Side-chain swaps in an antibody Fv modelled against a PaaI family thioesterase

The target was a PaaI family thioesterase from Pseudomonadota.

Target sequence: MGAVHVRPEDGVVRVRMVPEVRHSNLREHMHGGALLGFMDMALFAAVRGFGVLTAGPASTIDLSAQFISGAELSEPLEARVELLRETGRMLFLRGLIVQSHGNVASFSGTVRKPPAR

Starting Fv, with VH and VL each numbered sequentially: VH: DVQLQESGPSLVKPSQTLSLTCSVTGDSITSNFWSWIRKFPGNRLEYMGYVFNSRSKYYNPSLKSRISITRDTSKNQYYLDLNSVTTEDTATYYCANDDLSYWGQGTLVTVSA VL: DIVLTQSPATLSVTPGNSVSLSCRASQSVGMFLHWYQQKSHESPRLLIKYASKLESGIPSRFRGRGRGTRFRLSINSVETEDFGMYFCQQDQESPNTFGGGTKLEIK

All structures and effects reported here were computed, and none was measured.

(1) With VH R55Y and VL F32Y in place, the target was predicted to be engaged worse than by the starting design, which remained the running best. VH Arg55, in CDR-H2, had hydrogen-bonded to the backbone of target Leu83, and VL Phe32, in CDR-L1, had packed against target Arg16 and Pro76. The variant could not be placed reliably, so its contacts offered no explanation.

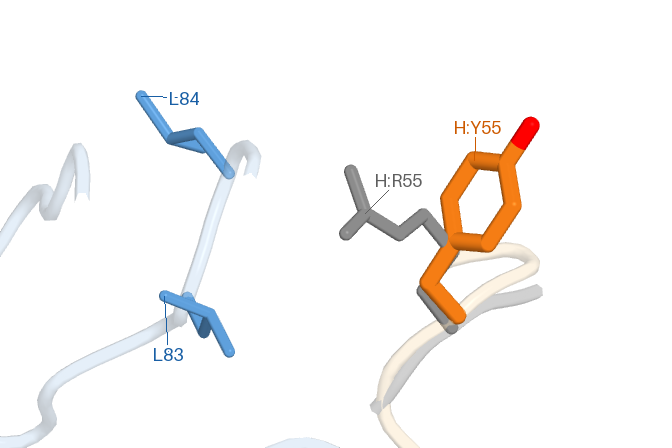
VH R55Y near target Leu83 and Leu84, with the old side chain gray, the new one orange and target residues blue. Only one of the repeated predictions is pictured each time, with dashes for its possible hydrogen bonds; the text goes by what most predictions agree on, which may be fewer bonds.

(2) Grafting VH Y58N onto the running best improved its predicted grip on the target, and the swap was carried forward. In CDR-H2, Tyr58 had packed against target Glu9, which the smaller Asn58 only grazed. Hydrogen bonds also disappeared from VH Arg55 to target Leu83 and from VL Ser94 to target Arg7 and Glu9. These losses did not explain the gain.

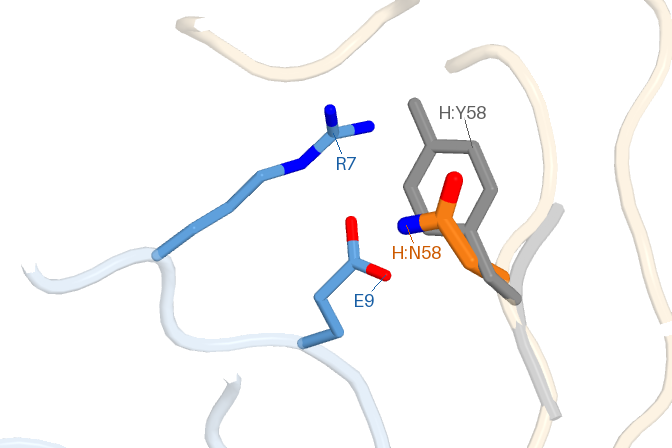
VH Y58N with target Arg7 and Glu9.

(3) As a result of VH S56D and VL K53N, much of the predicted affinity was lost, and no dependable complex emerged. VH Ser56 had packed against target Gly11 and hydrogen-bonded to its backbone. VL Lys53, in CDR-L2, had hydrogen-bonded to target Ser74 and formed a salt bridge with Glu75. Removing that positive charge, or adding an acid near target Asp10 and Glu82, could have been responsible.

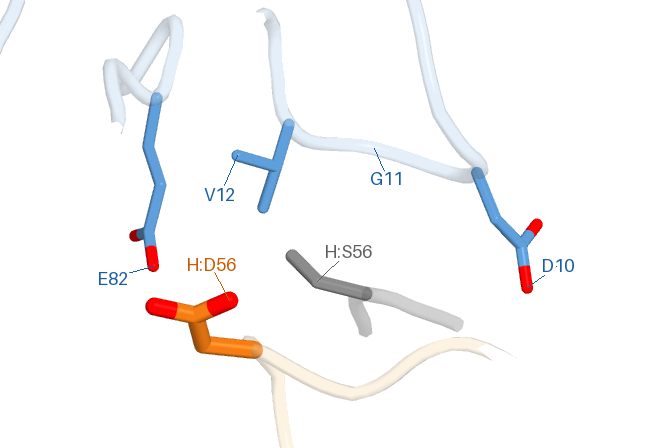
VH S56D with target Asp10, Gly11, Val12 and Glu82.

(4) With VH R55K, VH S56H and VL Y50G in place, modelled engagement was far worse than for the running best, and the binding position was uncertain. Arg55 had been making only glancing contact. Histidine may have been too large for the place of Ser56 against target Gly11, while glycine removed the CDR-L2 ring that had rested on target Glu75 and Pro76.

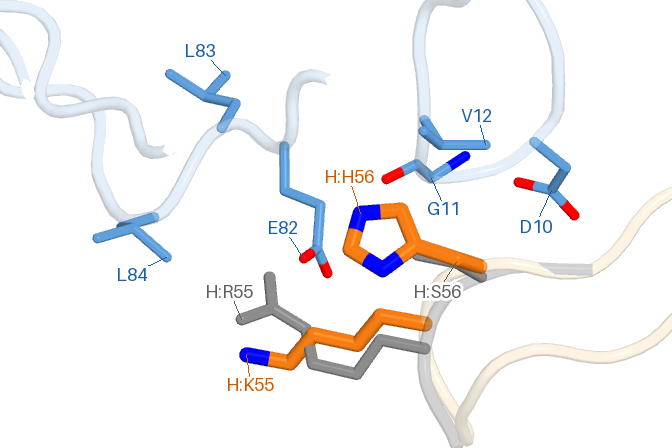
VH S56H and R55K, laid onto the earlier design's pose, near target Asp10, Gly11, Val12 and Glu82.

(5) Grafting VH F33L and VH Y50F onto the running best greatly loosened its predicted grip, leaving no trustworthy arrangement. Phe33, in CDR-H1, had packed against target Val12, Arg14 and Arg80, and Tyr50, in CDR-H2, had packed against and hydrogen-bonded to target Glu9. Leucine lacks the flat face that suits arginine, and phenylalanine lacks the hydroxyl that can donate to glutamate. Either loss may have mattered.

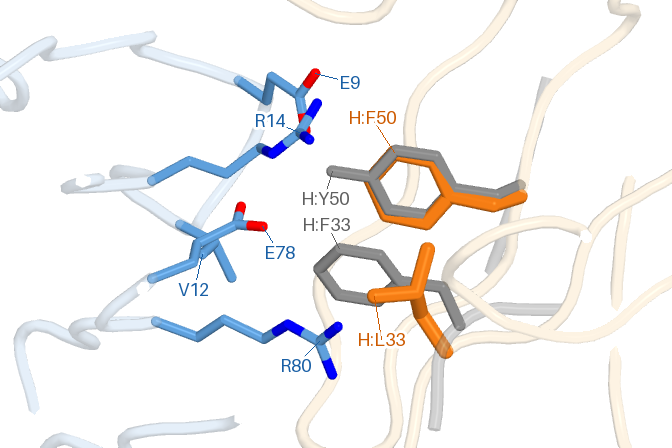
VH F33L and Y50F with target Glu9, Val12, Arg14 and Arg80.

(6) As a result of VH F52A and VL S94R, computed affinity fell sharply, and the Fv could not be positioned with confidence. Alanine removed the CDR-H2 ring that had packed against target Glu82. VL Ser94, in CDR-L3, had only brushed target Arg7 and Glu9, and a long arginine may have crowded them.

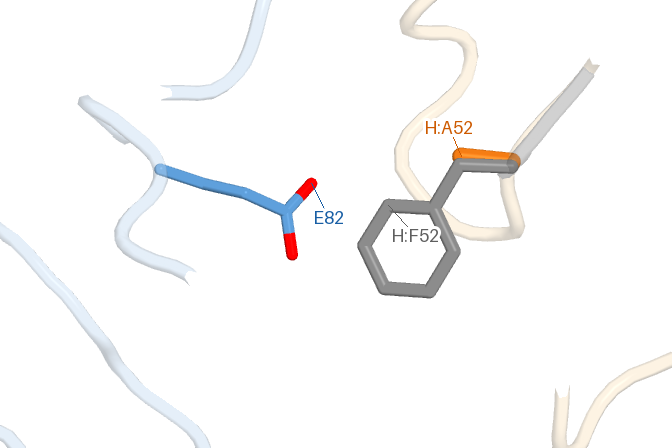
VH F52A, laid onto the earlier design's pose, beside target Glu82.

(7) With VH Y50R and VH N58S in place, the target was predicted to be engaged far worse than by the running best, and no reliable pose was found. Both positions faced target Glu9, Tyr50 closely and Asn58 marginally. Arginine could in principle pair with that acid, but it may have been a poor substitute for the ring, or been repelled by target Arg7 and Arg14.

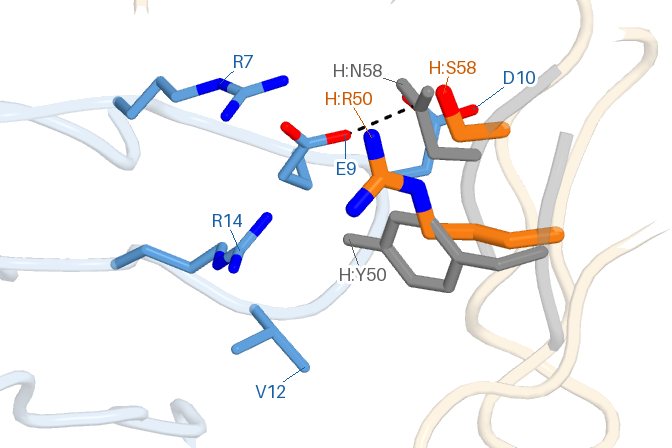
VH Y50R and N58S with target Arg7, Glu9 and Arg14.

(8) Grafting VL M31R and VL K49N onto the running best weakened its modelled grip severely, leaving the complex ill-defined. Met31, in CDR-L1, had packed against target Val18 and Pro76, a nonpolar patch probably unsuited to a charge. The framework residue Lys49 had been in slight contact with target Glu75 and Ser100, and its share in the loss was unknown.

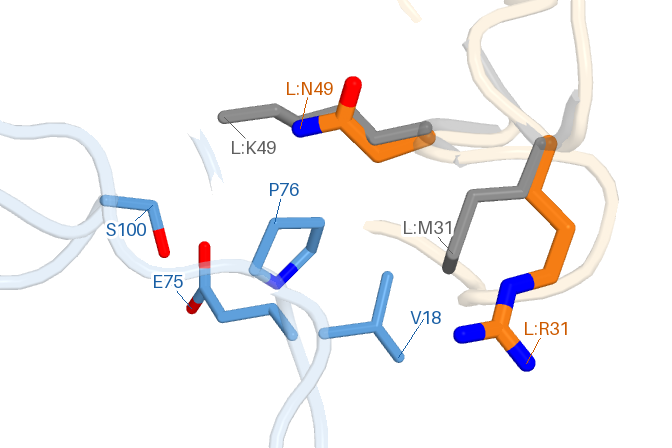
VL M31R and K49N, laid onto the earlier design's pose, with target Val18, Glu75, Pro76 and Ser100.

(9) As a result of VH Y50W, F52W and K57I, predicted affinity dropped steeply, with no convincing placement on the target. Tyr50 and Phe52 had lain against target Glu9 and Glu82, respectively, and tryptophans may have overfilled this part of CDR-H2. Lys57 had made a backbone-to-backbone hydrogen bond with target Asp10. Isoleucine could in principle keep that bond, but it offered no charge to complement the acid.

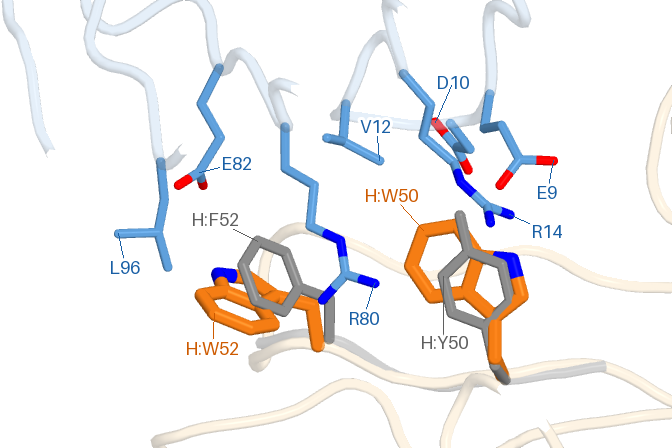
VH Y50W and F52W, laid onto the earlier design's pose, with target Glu9, Val12, Arg14 and Glu82.

(10) With VL Q92F in place, the target was predicted to be engaged about as well as by the running best, which was retained. Gln92, in CDR-L3, had hydrogen-bonded to target His5 and, through its backbone, to Arg16. Phe92 packed against His5 and made a backbone hydrogen bond to it. Ring packing apparently offset the lost polar contacts.

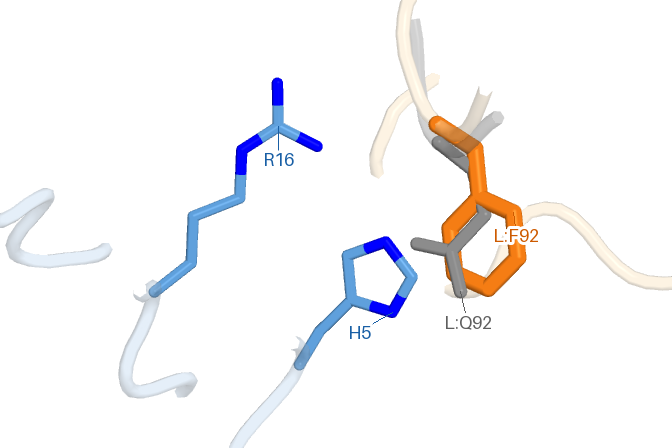
VL Q92F with target His5 and Arg16.

(11) Grafting VH K57Y and VL K53R onto the running best loosened its computed grip considerably, and the pose became unreliable. Tyrosine removed the positive charge beside target Asp10. Arginine kept the charge of VL Lys53, but its broader tip may not have reproduced the bonds to target Ser74 and Glu75. The two effects could not be separated.

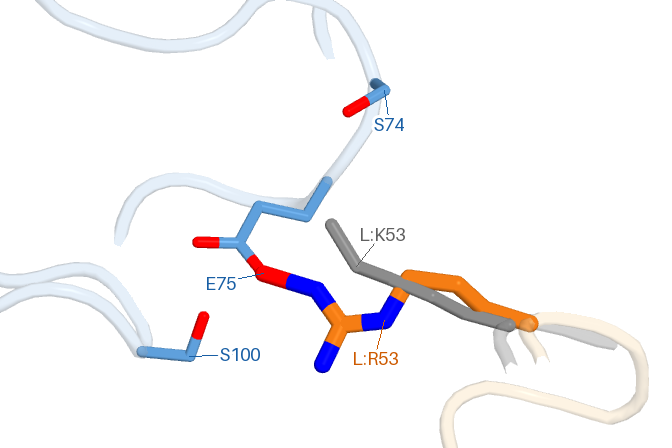
VL K53R with target Ser74, Glu75 and Ser100.

(12) As a result of VL F32W, Y50F and Q92F, predicted affinity was gained, and all three swaps entered the running best. Trp32 kept the packing against target Arg16 and Pro76, Phe50 kept that against Glu75 and Pro76, and Phe92 again lay against His5. The larger indole may have covered the arginine and proline more fully, and the Tyr50 hydroxyl appeared dispensable. Q92F alone had been neutral, suggesting that the gain came from the other swaps or from the combination.

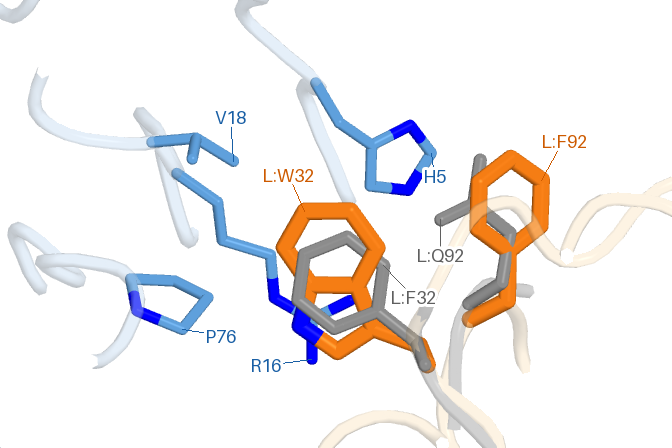
VL F32W and Q92F with target His5, Arg16, Val18 and Pro76.

(13) With VL S94W in place, modelled engagement was far worse than for the running best, and no credible complex was obtained. Ser94 had scarcely reached target Arg7 and Glu9, so little direct contact was at stake. This isolated swap suggested a lack of room for a large side chain, consistent with the arginine in variant 6.

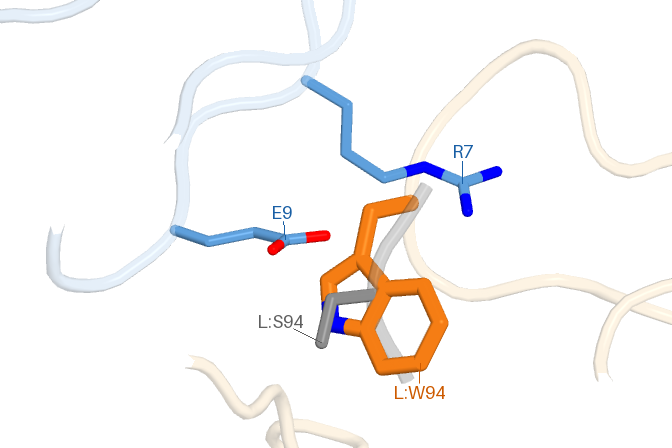
VL S94W with target Arg7 and Glu9.

(14) Grafting VL W32Y and VL E93S onto the running best greatly loosened its predicted grip and left its position in doubt. Trp32 had packed against target Arg16 and Pro76, whereas Glu93, in CDR-L3, had only skimmed target Arg7. Tyr32 had also featured in variant 1, so its hydroxyl may have been poorly accommodated, although it was never tested alone. Losing an acid near Arg7 could also have contributed.

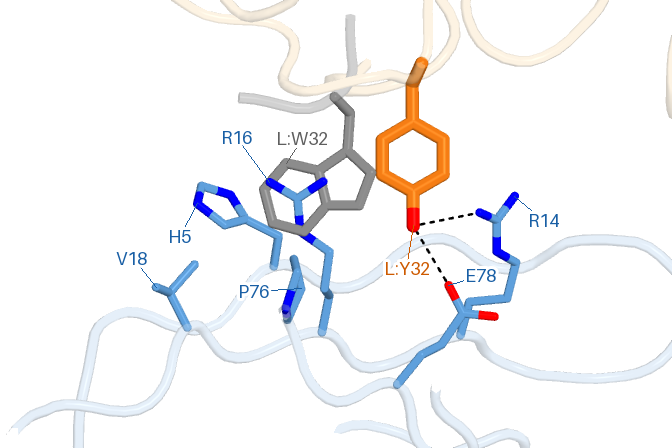
VL W32Y with target Arg14, Arg16, Pro76 and Glu78.

(15) As a result of VH R55P and VH D99L, computed affinity rose, and both swaps were kept. Pro55, like the arginine before it, made little contact with the target. In CDR-H3, Leu99 packed against target Ser100, which Asp99 had hardly reached. VH Ser56 also gained a hydrogen bond to target Glu82, and VL Lys49 came to rest against Ser100. Closer packing at position 99, a CDR-H2 stiffened by proline, or both might account for the gain.

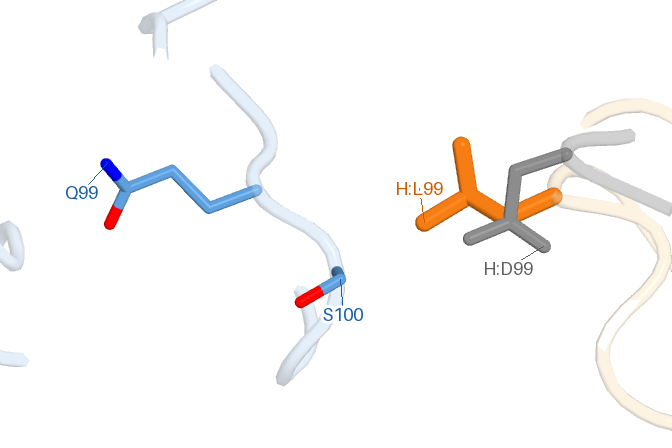
VH D99L with target Gln99 and Ser100.

(16) With VH S56A and VH L99Y in place, the target was predicted to be engaged better, and this variant became the running best. Ala56 gave up the hydrogen bonds to target Gly11 and Glu82 but still packed against Gly11 and Val12, suggesting that small size mattered more there than a hydroxyl. Tyr99 extended the packing from target Ser100 to Val98 and Gln99. That broader contact was a plausible source of the gain, though neither swap was isolated.

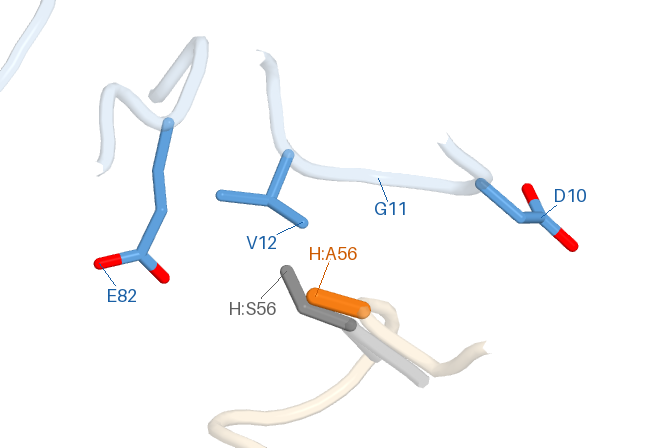
VH S56A with target Asp10, Gly11, Val12 and Glu82.

(17) Grafting VH D98W, VL F92D and VL N96R onto the running best loosened its predicted grip greatly. In CDR-H3, the salt bridge from Asp98 to target Arg80 gave way to Trp98 packing against Glu78, Arg80 and Val98. In CDR-L3, Asp92 formed a salt bridge and a backbone hydrogen bond with target Arg7, replacing the contacts of Phe92 with His5 and Arg16. Arg96 lost the hydrogen bond that Asn96 had made to Arg7 and found no lasting partner, possibly through charge repulsion. Elsewhere, VH Phe33, Tyr50 and Phe52 lost packing against target Arg14, Glu9 and Val12, respectively. New contacts, including VH Phe52 against target Leu96, apparently did not compensate.

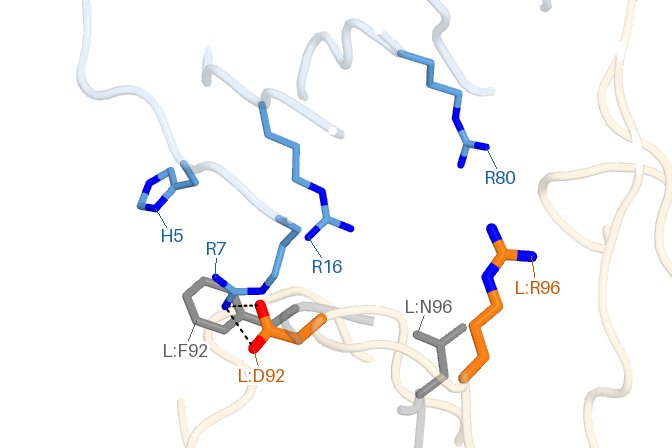
VL F92D and N96R with target His5, Arg7, Arg16 and Arg80.

Variant 16 was the best design overall, with a confidently modelled interface and predicted binding far better than at the start. It carried VH R55P, S56A, Y58N and D99Y, and VL F32W, Y50F and Q92F.

Final sequence: VH: DVQLQESGPSLVKPSQTLSLTCSVTGDSITSNFWSWIRKFPGNRLEYMGYVFNSPAKNYNPSLKSRISITRDTSKNQYYLDLNSVTTEDTATYYCANDYLSYWGQGTLVTVSA VL: DIVLTQSPATLSVTPGNSVSLSCRASQSVGMWLHWYQQKSHESPRLLIKFASKLESGIPSRFRGRGRGTRFRLSINSVETEDFGMYFCQQDFESPNTFGGGTKLEIK

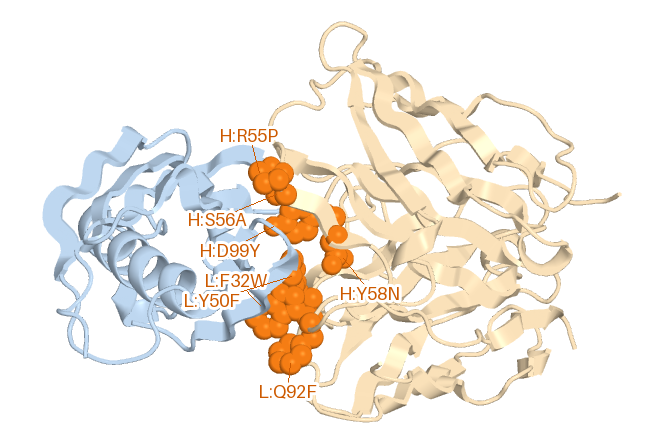
The final complex, with the target pale blue, the Fv pale orange and side chains that differ from the start as orange spheres.

Overall, the predictions favored aromatic side chains lying across the target's strands and adjoining loops. These were VH Phe33 on target Arg14 and Arg80, VH Tyr50 on Glu9, VH Phe52 on Val12 and Glu82, and VH Tyr99 on Val98 to Ser100. From VL, Trp32, Phe50 and the nonpolar Met31 surrounded target Pro76, while either phenylalanine or glutamine at position 92 suited His5.

The favored polar contacts paired VH Asp98 with target Arg80, VH Lys57 with Asp10, and VL Lys53 with Glu72 and Glu75. Hydrogen bonds joined VH Tyr50 to target Glu9, VH Asn53 to Glu82, VL Lys49 to Ser100, VL Asn96 to Arg7, and the CDR-L3 backbone to His5, Arg7 and Arg16. Small side chains were favored at VH 56 and VL 94, and asparagine over tyrosine at VH 58.

The predictions argued most directly against bulk at VL 94. Less certainly, because these swaps came in groups, they disfavored replacing VH Tyr50, Phe52, Lys57 or Asp98, replacing VL Lys53, putting a large or acidic residue at VH 56, and introducing tyrosine at VL 32 or arginine at VL 31 or 96.